The starting design is a 91-residue minibinder set against a UPF0033 domain-containing protein from an unclassified Candidatus Rokubacteria bacterium. All the structures and outcomes described here are computed, and none has been measured.

Target sequence: MAVLFRKKGEGWFLLNVCGCSPPAQFFAKSVLTRMRDGNILEVVSDNPCCAESIVGMCEARGDEILEQDRRQGMYRFKIRKLDLQRAA

Starting binder sequence: QLNLKSKKEFVQLIIEVFIRILSLFIDVDDDDDDDLEIILEAFISDDGTPYVRLTTNKGTYTFKLNGESDIEKMLEYIRKNKKEFKKDFNN

Backbone model:
């Protein structure tokens, strides 16, 4: 299991989770929790099961998926952290 | 069976470790001069012992994760060496 987390610029972060299951959504959740609203997280994974988990995590949290693509077995999500469901 | 239980516990352990490492940097938002980078590899050795390998701009360091004292040792190292988790040059 390998995890890369990197600040790419102001309000822009990259999380790459490779070599296994099921953790991409859990790592992404922990990063999103610590980000400011409006900031961007890109998540990259080589596991197709993680793609469904990322979508479900974003729906449960209320974050917006701005981009979603799939290239050569890699799944990429560009997520904007939103405050819509956490206003409580 | 044993592998299934160990893998679930292993994944939970690594998620907890990642969260605790993030917390040492308090806020992933910004120090303007802070080019934060965390490179983590996790594995279980042949004897079932969980390990994490951290790669920094100074090298690669492997930490055993058998219990809280091992985790605290790793966190102490990171806290004392936070600037190694920055990309100062073209690493």
């Amino acid at each position: 299991m390998a995890v890369l987390f990197r600040k790419k610029g102001e309000g822009w972060f990259l999380l790459n989770v490779c070599g296994c299951s099921p953790p991409a959504q859990f790592f992404a959740k922990s990063v999103l929790t610590r980000m400011r609203d409006g900031n961007i997280l890109e998540v990259v994974s080589d596991n197709p099961c993680c793609a469904e988990s990322i979508v479900g995590m974003c729906e449960a949290r209320g974050d917006e998926i701005l981009e979603q693509d799939r290239r050569q077995g890699m799944y990429r999500f560009k997520i904007r952290k939103l405050d819509l469901q956490r206003a409580a | 069976q044993l592998n299934l239980k160990s893998k679930k516990e292993f994944v939970q352990l690594i998620i907890e470790v990642f969260i605790r490492i993030l917390s040492l940097f308090i806020d992933v938002d910004d120090d303007d001069d802070d080019d934060l980078e965390i490179i983590l590899e996790a594995f279980i050795s042949d004897d079932g012992t969980p390990y994490v390998r951290l790669t920094t701009n100074k090298g690669t360091y492997t930490f055993k994760l058998n219990g809280e004292s091992d985790i605290e040792k790793m966190l102490e190292y990171i806290r004392k060496n936070k600037k190694e988790f920055k990309k100062d040059f073209n690493n």

The binder's first strand pairs with a target strand, making backbone hydrogen bonds to target Met1, Val3, Phe5 and Lys7. Beside it, the binder's first helix covers a hydrophobic patch formed by target Val3, Phe5, Phe27 and Val31, with target Arg34 and Arg36 at the rim. Each candidate is compared with the template, the best design up to that point. Target residues are always marked as such, and all others belong to the binder.

Val11 rests on target Pro23, while Asp30 only grazes target Lys7 and Arg36. Is Val11Leu/Asp30Lys worth making? Not for binding; little change is expected. Leu11 also reaches target Met1, and Lys30 finds no lasting partner. A little extra contact at the edge of the patch seems to add little.

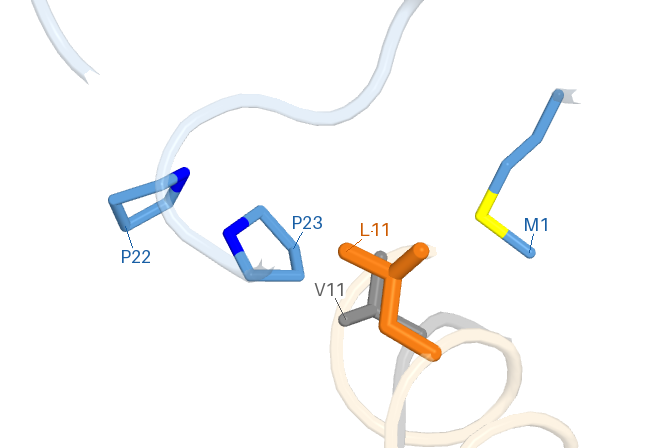
Val11Leu near target Met1, Pro22 and Pro23, with the old side chain gray, the new one orange and target residues blue. Dashes in these pictures mark polar contacts in a single prediction; the description keeps to bonds found in a majority of the models.

Val11 touches target Pro23, Ser23 hydrogen-bonds to target Arg34, Asp35 has no steady partner, and Leu40 pairs with target Val3. Is Val11Leu/Ser23Glu/Asp35Glu/Leu40Ile deleterious to predicted binding? No, it is about neutral. Glu23 lies against target Arg34 without a salt bridge, and Leu11 and Glu35 only brush the target. Ile40 keeps the backbone bond, as suits a side chain that favors strands.

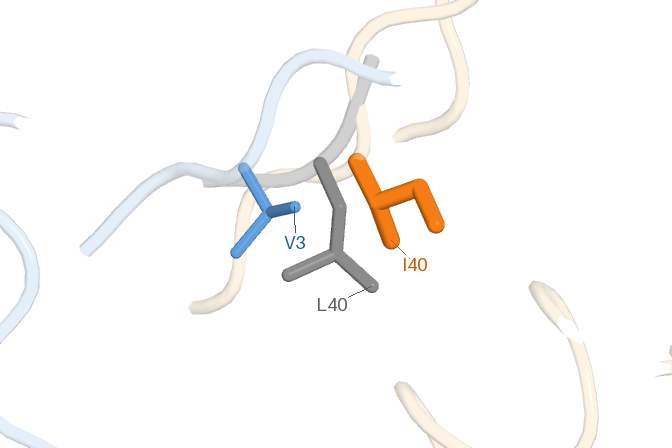
Leu40Ile beside target Val3.

Asp31 grazes target Lys7, Glu37 touches target Leu4 and forms a salt bridge with target Arg6, and Ile38 both pairs with and packs against target Phe5. Would Asp31Tyr/Glu37Lys/Ile38Met be a gain or a loss? A predicted loss. Met38 keeps both contacts and Tyr31 gains a backbone bond to target Lys7, but Lys37 now lies against target Arg6. Trading a salt bridge for like charges is a plausible cause.

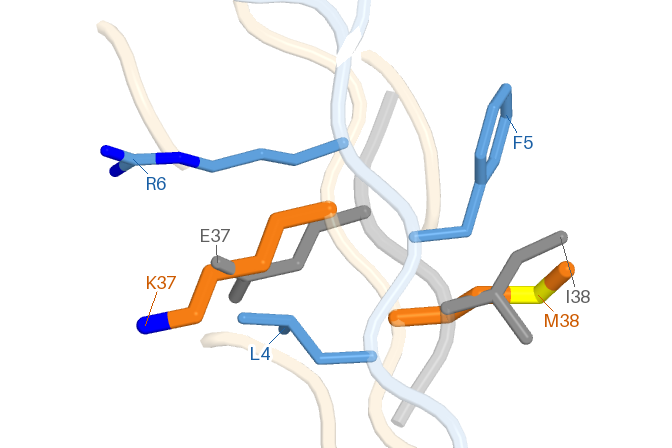
Ile38Met and Glu37Lys with target Leu4, Phe5 and Arg6.

Phe18 spans target Val3, Phe5, Phe27 and Val31. Asp29 bonds to target Lys7 and Arg36, and Leu40 pairs with target Val3. After Phe18Ile/Asp29Pro/Leu40Glu, does predicted binding go down? Yes, steeply. Ile18 reaches only target Val3 and Phe27, and Pro29 loses both polar bonds. Glu40 keeps the pairing but brings a charge near the hydrophobic patch. Any of the three could contribute.

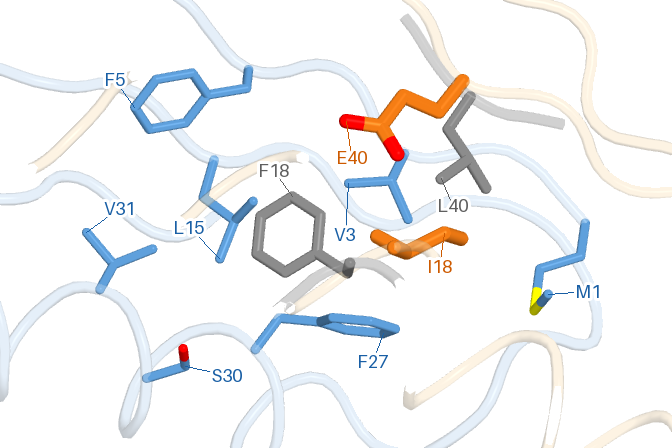
Phe18Ile and Leu40Glu near target Val3, Phe5, Phe27 and Val31.

Val11 sits on target Pro23 and Ser23 bonds to target Arg34, while Asp30 and Asp35 contribute little contact. Does Val11Glu/Ser23Asp/Asp30Glu/Asp35Asn impair binding in the model? No; it is left about intact. Glu11 hydrogen-bonds to target Ser21, Asp23 forms a salt bridge with target Arg34, and Glu30 makes a backbone bond to target Lys7. Lost packing on target Met1 and Leu4 may offset these additions.

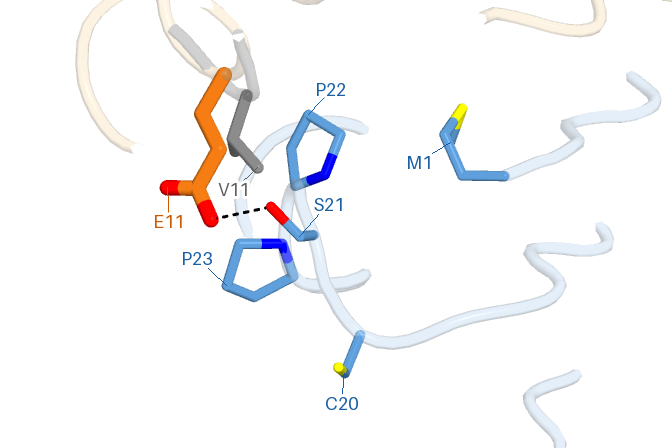
Val11Glu near target Ser21, Pro22 and Pro23.

Ser23 bonds to target Arg34, and Ile38 holds target Phe5 through both backbone and side chain. Is the binder predicted to bind better with Ser23Trp/Ile38Asp? No, far worse. Trp23 leans on target Arg34, but Asp38 hardly meets the target, and the binder slides until Leu40 pairs with target Phe5. Aspartate, charged and poor in strands, probably cannot hold this hydrophobic site.

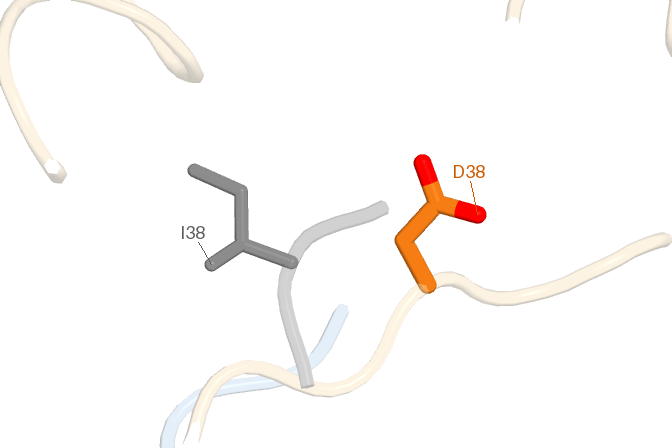
Ile38Asp, with the old binder overlaid on the new pose and no target residue near enough to draw.

Val11 touches target Pro23, Phe18 covers the hydrophobic patch, and Leu22 lies on target Phe5, Val31 and Arg34. Is Val11Thr/Phe18Tyr/Leu22Ala worth making? Probably not; binding is predicted to fall sharply. Thr11 and Ala22 lose steady contact, and Tyr18 no longer reaches target Val31. Alanine likely leaves a hollow, and the tyrosine hydroxyl may sit poorly among nonpolar neighbors.

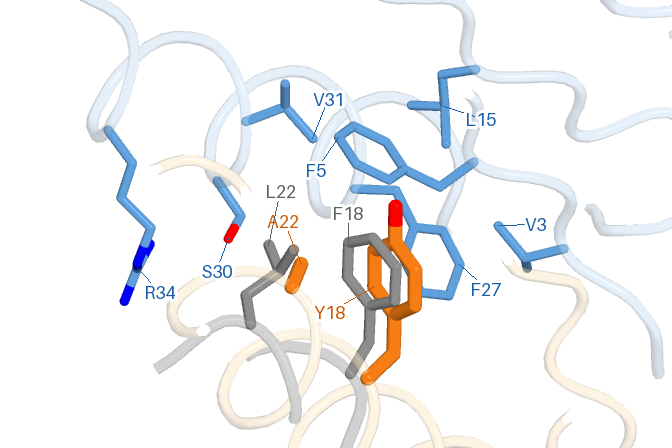
Phe18Tyr and Leu22Ala near target Phe5, Phe27, Val31 and Arg34.

Asp29 bonds to target Lys7 and Arg36, Asp31 grazes target Lys7, and Ile38 lies on target Phe5. Is Asp29Arg/Asp31Leu/Ile38Ser deleterious to predicted binding? Yes, severely. The model cannot place this candidate reliably, so its contacts are unknown. Serine may be too small and polar for target Phe5, and Arg29 could repel target Arg36.

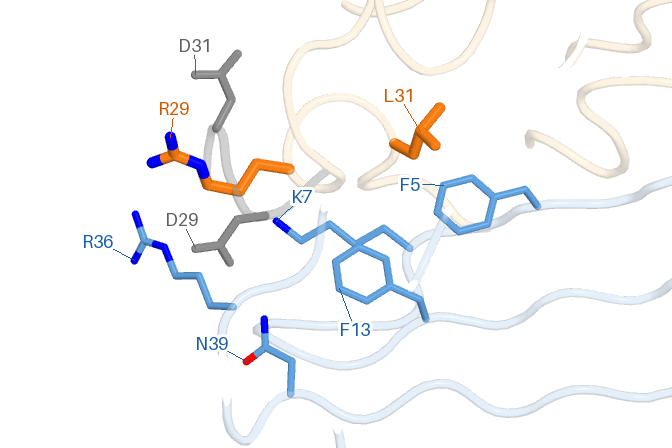
Asp31Leu and Asp29Arg overlaid on the template's pose, near target Lys7, Phe13 and Arg36.

Ser23 bonds to target Arg34, and Asp34 grazes target Lys7. Leu36 packs on target Phe5 and pairs with target Lys7, while Leu40 pairs with target Val3. Would Ser23Glu/Asp34Val/Leu36Phe/Leu40Ile be a gain or a loss? A predicted gain, and this candidate becomes the template. The pose shifts, Glu23 forms a salt bridge with target Arg34, and Phe36 packs on both target Phe5 and Lys7. Val34 still only grazes, and Ile40 keeps its pairing. Glu23 and Ile40 appeared earlier without benefit, so the broader aromatic contact may matter, though nothing isolates it.

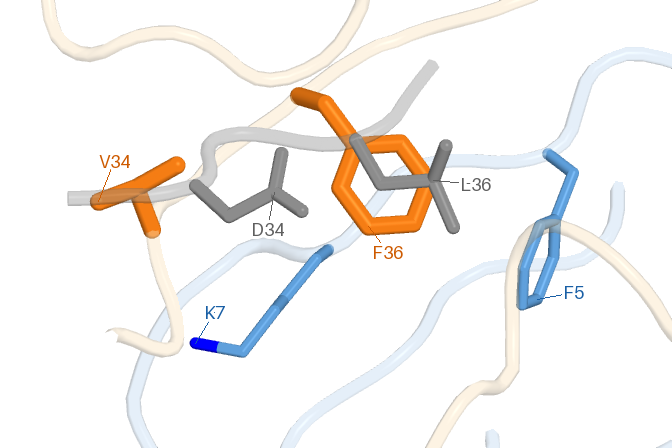
Leu36Phe and Asp34Val with target Phe5 and Lys7.

Along the strand, Glu37 forms its salt bridge with target Arg6, Ile38 pairs with target Phe5, Ile39 touches target Leu4, and Ala42 pairs with target Met1. After Glu37Phe/Ile38Tyr/Ile39Met/Ala42Val, does predicted binding drop? Yes, a long way. The strand slips by two residues, pairing Tyr38 with target Lys7 and Val42 with target Val3, and the salt bridge disappears. The bulkier side chains probably fit the original alignment poorly.

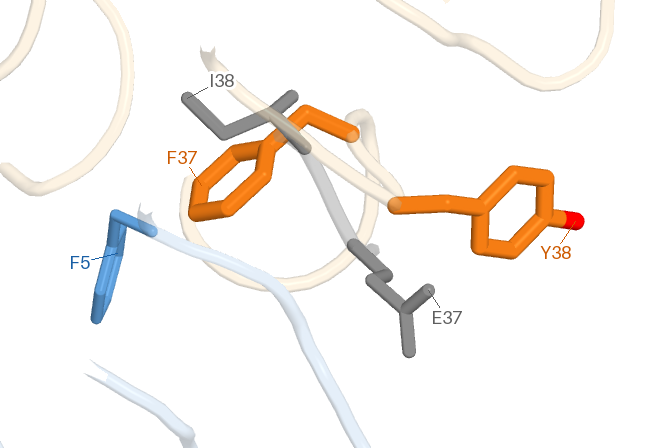
Ile38Tyr and Glu37Phe near target Phe5, with the old binder overlaid on the new pose.

Ile15 touches target Phe27, Leu22 touches target Phe5 and Phe27, and Glu23 forms a salt bridge with target Arg34. Does Ile15Leu/Leu22Ile/Glu23Lys impair modelled binding? No; it stays about level. Leu15 adds target Phe26, Ile22 keeps only target Phe5, and Lys23 still lies against target Arg34. The hydrophobic swaps are conservative, and the salt bridge appears dispensable here.

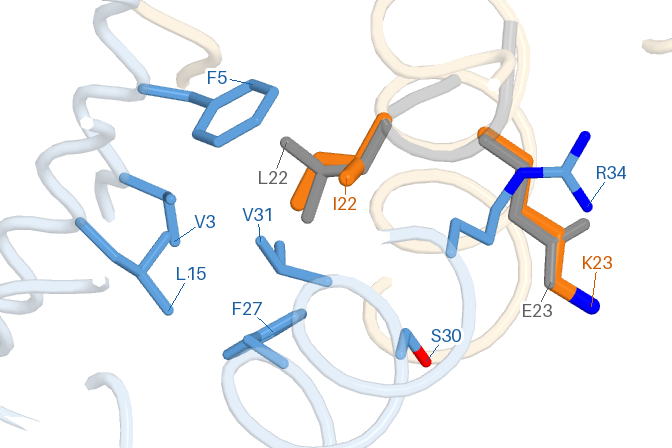
Leu22Ile and Glu23Lys near target Phe5, Phe27 and Arg34.

Ile15 rests on target Phe27, Ile26 packs against target Phe5, Val31 and Arg34, and Ile40 pairs with target Val3. Is binding predicted to improve with Ile15Gln/Ile26Val/Ile40Leu? No, it is about the same. Gln15 moves to target Pro22 and Phe26, while Val26 and Leu40 preserve the old contacts. Position 15 seems exposed enough to accept a polar side chain.

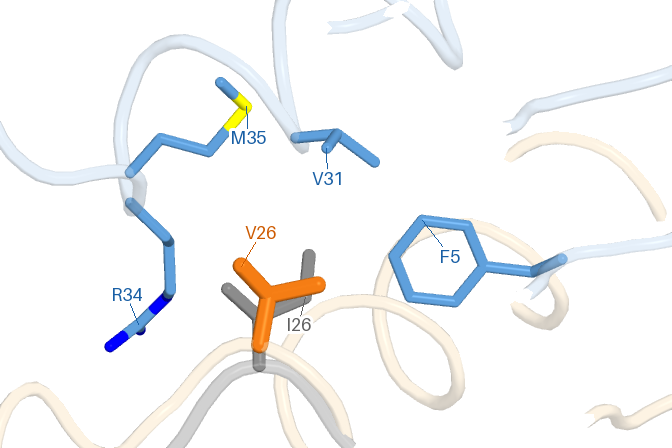
Ile26Val with target Phe5, Val31, Arg34 and Met35.

Ile14 touches target Met1, Leu22 and Ile26 share target Phe5, and Asp35 now forms a salt bridge with target Lys7. Is Ile14Tyr/Leu22Phe/Ile26Val/Asp35Asn worth making? Probably not; binding is predicted to fall. Tyr14 adds target Phe27, and Asn35 trades the salt bridge for hydrogen bonds to target Lys8 and Gly9. Phe22 takes over target Val31 and Arg34, while Val26 moves toward target Phe13 and Phe25 loses target Phe5. The larger rings may crowd the helix.

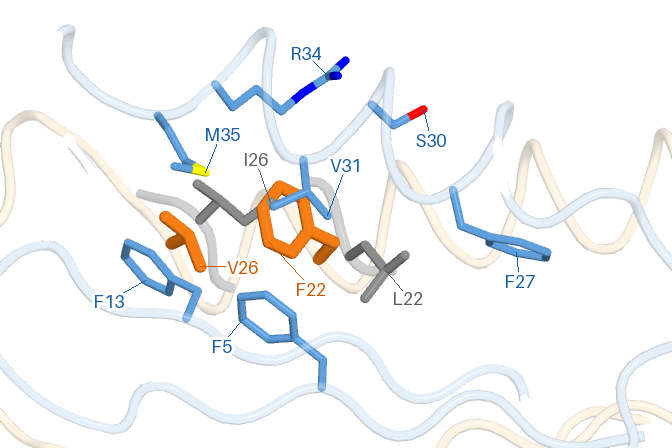
Ile26Val and Leu22Phe near target Phe5, Phe13, Val31 and Arg34.

Phe18 covers target Met1, Ala2, Val3 and Phe27, and Ile19 touches target Phe26, Phe27 and Ser30. Phe25 and Ile26 both meet target Phe5. Is Phe18Leu/Ile19Met/Phe25His/Ile26Pro deleterious to predicted binding? Yes, strongly. The pose shifts, leaving Leu18 on target Phe5, Met19 on target Arg34, and His25 and Pro26 without steady contact. Much hydrophobic cover is lost, and proline probably distorts the helix.

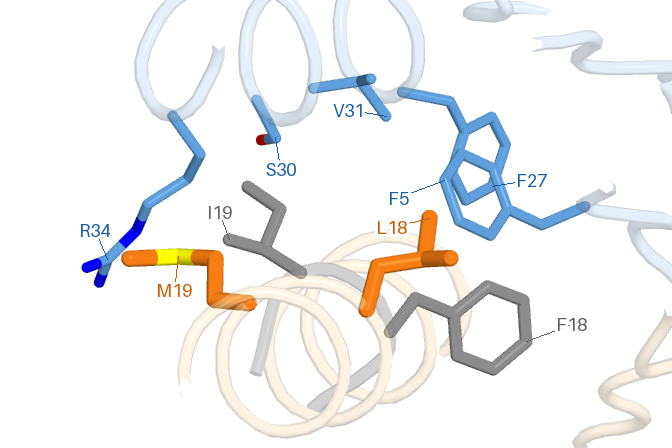
Phe18Leu and Ile19Met near target Phe5, Phe27 and Arg34, with the old binder overlaid on the new pose.

Glu23 forms a salt bridge with target Arg34, Phe25 packs on target Phe5, and Val34 grazes target Lys7. Would Glu23Lys/Phe25Ile/Val34Leu be a gain or a loss? A loss, the model predicts. Lys23 puts a positive charge beside target Arg34, Ile25 loses target Phe5, and Leu34 still only grazes. Since Lys23 was tolerated earlier, the missing ring is the likelier cause, though repulsion may add to it.

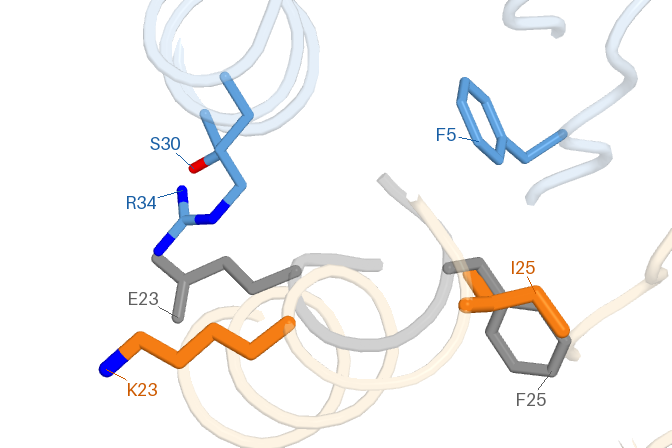
Glu23Lys and Phe25Ile with target Phe5, Ser30 and Arg34.

Ile26 lies against target Phe5, Val31 and Arg34, and Asp35 forms a salt bridge with target Lys7. After Ile26Val/Asp35Lys, does predicted binding go down? No, it goes up, and this candidate becomes the template. Val26 adds target Met35, Leu22 regains target Val31, and Lys35 gives up the salt bridge to lie along target Lys8. The helix may seat more snugly, but Val26 appeared twice before without a gain, so the contacts explain this only partly.

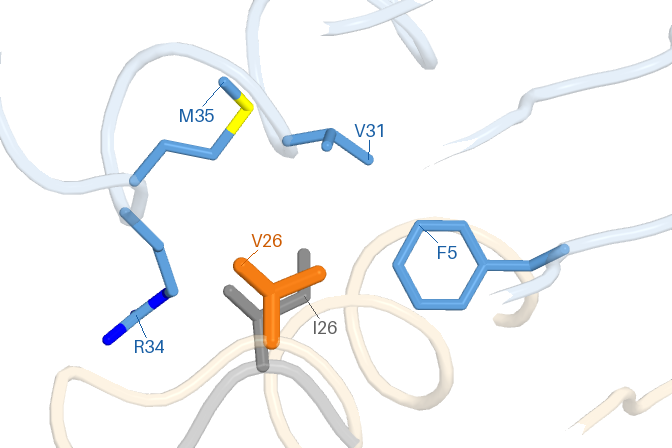
Ile26Val against target Phe5, Val31, Arg34 and Met35.

Phe18 covers target Met1, Ala2, Val3 and Phe27, while Ile44 has no steady partner. Does Phe18Ile/Ile44Leu impair predicted binding? No; it is essentially unchanged. Ile18 keeps target Val3 and Phe27, and Leu44 stays clear. A smaller hydrophobic residue apparently suffices here, which suggests that the earlier steep loss with Ile18 depended on its companion mutations or the older template.

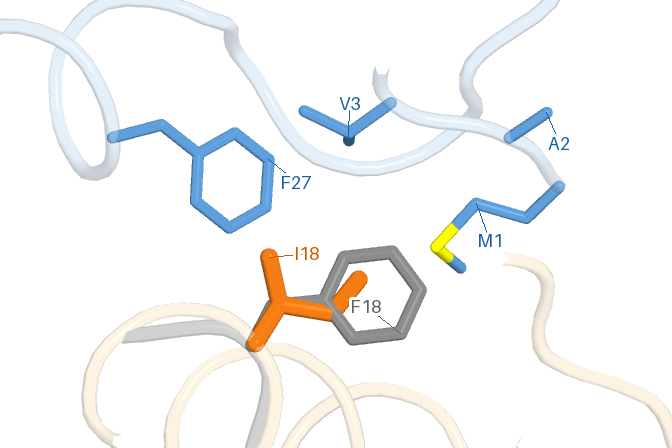
Phe18Ile with target Met1, Ala2, Val3 and Phe27.

Ile15 touches target Pro22 and Phe27, Asp29 now lacks a steady partner, and Asp30 lies on target Phe13. Is the binder predicted to bind better with Ile15Gln/Asp29Phe/Asp30Lys? Yes, better, and it becomes the template. Gln15 rests on target Phe26, and Phe29 only brushes target Lys7. Lys30 hydrogen-bonds to the backbone of target Arg34 and packs on target Arg36, while Asp27 gains a salt bridge with target Arg34. The acidic loop probably rearranges to fit this rim. Gln15 and Lys30 each appeared earlier without a gain, so no single mutation can take the credit.

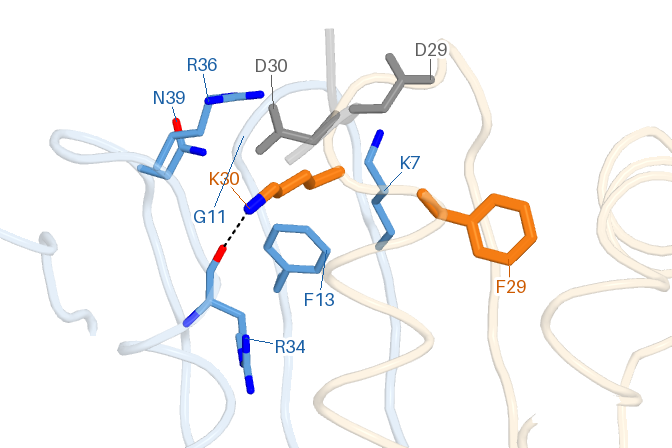
Asp30Lys and Asp29Phe near target Lys7, Phe13, Arg34 and Arg36.

That candidate is the best overall, with a confidently modelled interface and far better predicted binding than the start. It carries Ile15Gln/Ser23Glu/Ile26Val/Asp29Phe/Asp30Lys/Asp34Val/Asp35Lys/Leu36Phe/Leu40Ile.

Final binder sequence: QLNLKSKKEFVQLIQEVFIRILELFVDVFKDDDVKFEIIIEAFISDDGTPYVRLTTNKGTYTFKLNGESDIEKMLEYIRKNKKEFKKDFNN

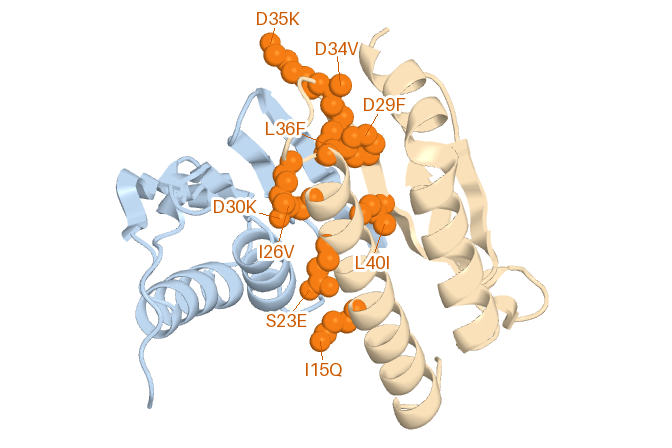
The final complex, with the target pale blue, the binder pale orange and side chains that differ from the start as orange spheres.

The predictions favor a binder strand that pairs through positions 36, 38, 40 and 42 with target Lys7, Phe5, Val3 and Met1. They favor Phe36 and Ile38 against target Phe5, Glu37 opposite target Arg6, and leucine or isoleucine at 40. Every candidate that replaces Glu37 or Ile38 fares worse, although each carries other mutations too.

On the helix, they favor hydrophobic cover for target Phe5, Phe27 and Val31: phenylalanine or isoleucine at 18, isoleucine at 19, leucine or isoleucine at 22, phenylalanine at 25, and valine or isoleucine at 26. Positions 11 and 15 tolerate polar residues. At the rim, the favored design meets target Arg34 and Arg36 with Glu23, Asp27 and Asp31, plus a backbone-binding Lys30, though not every salt bridge appears necessary. The predictions argue against small or polar residues in the hydrophobic core, proline within the contact helix, and bulky substitutions that push the strand out of alignment.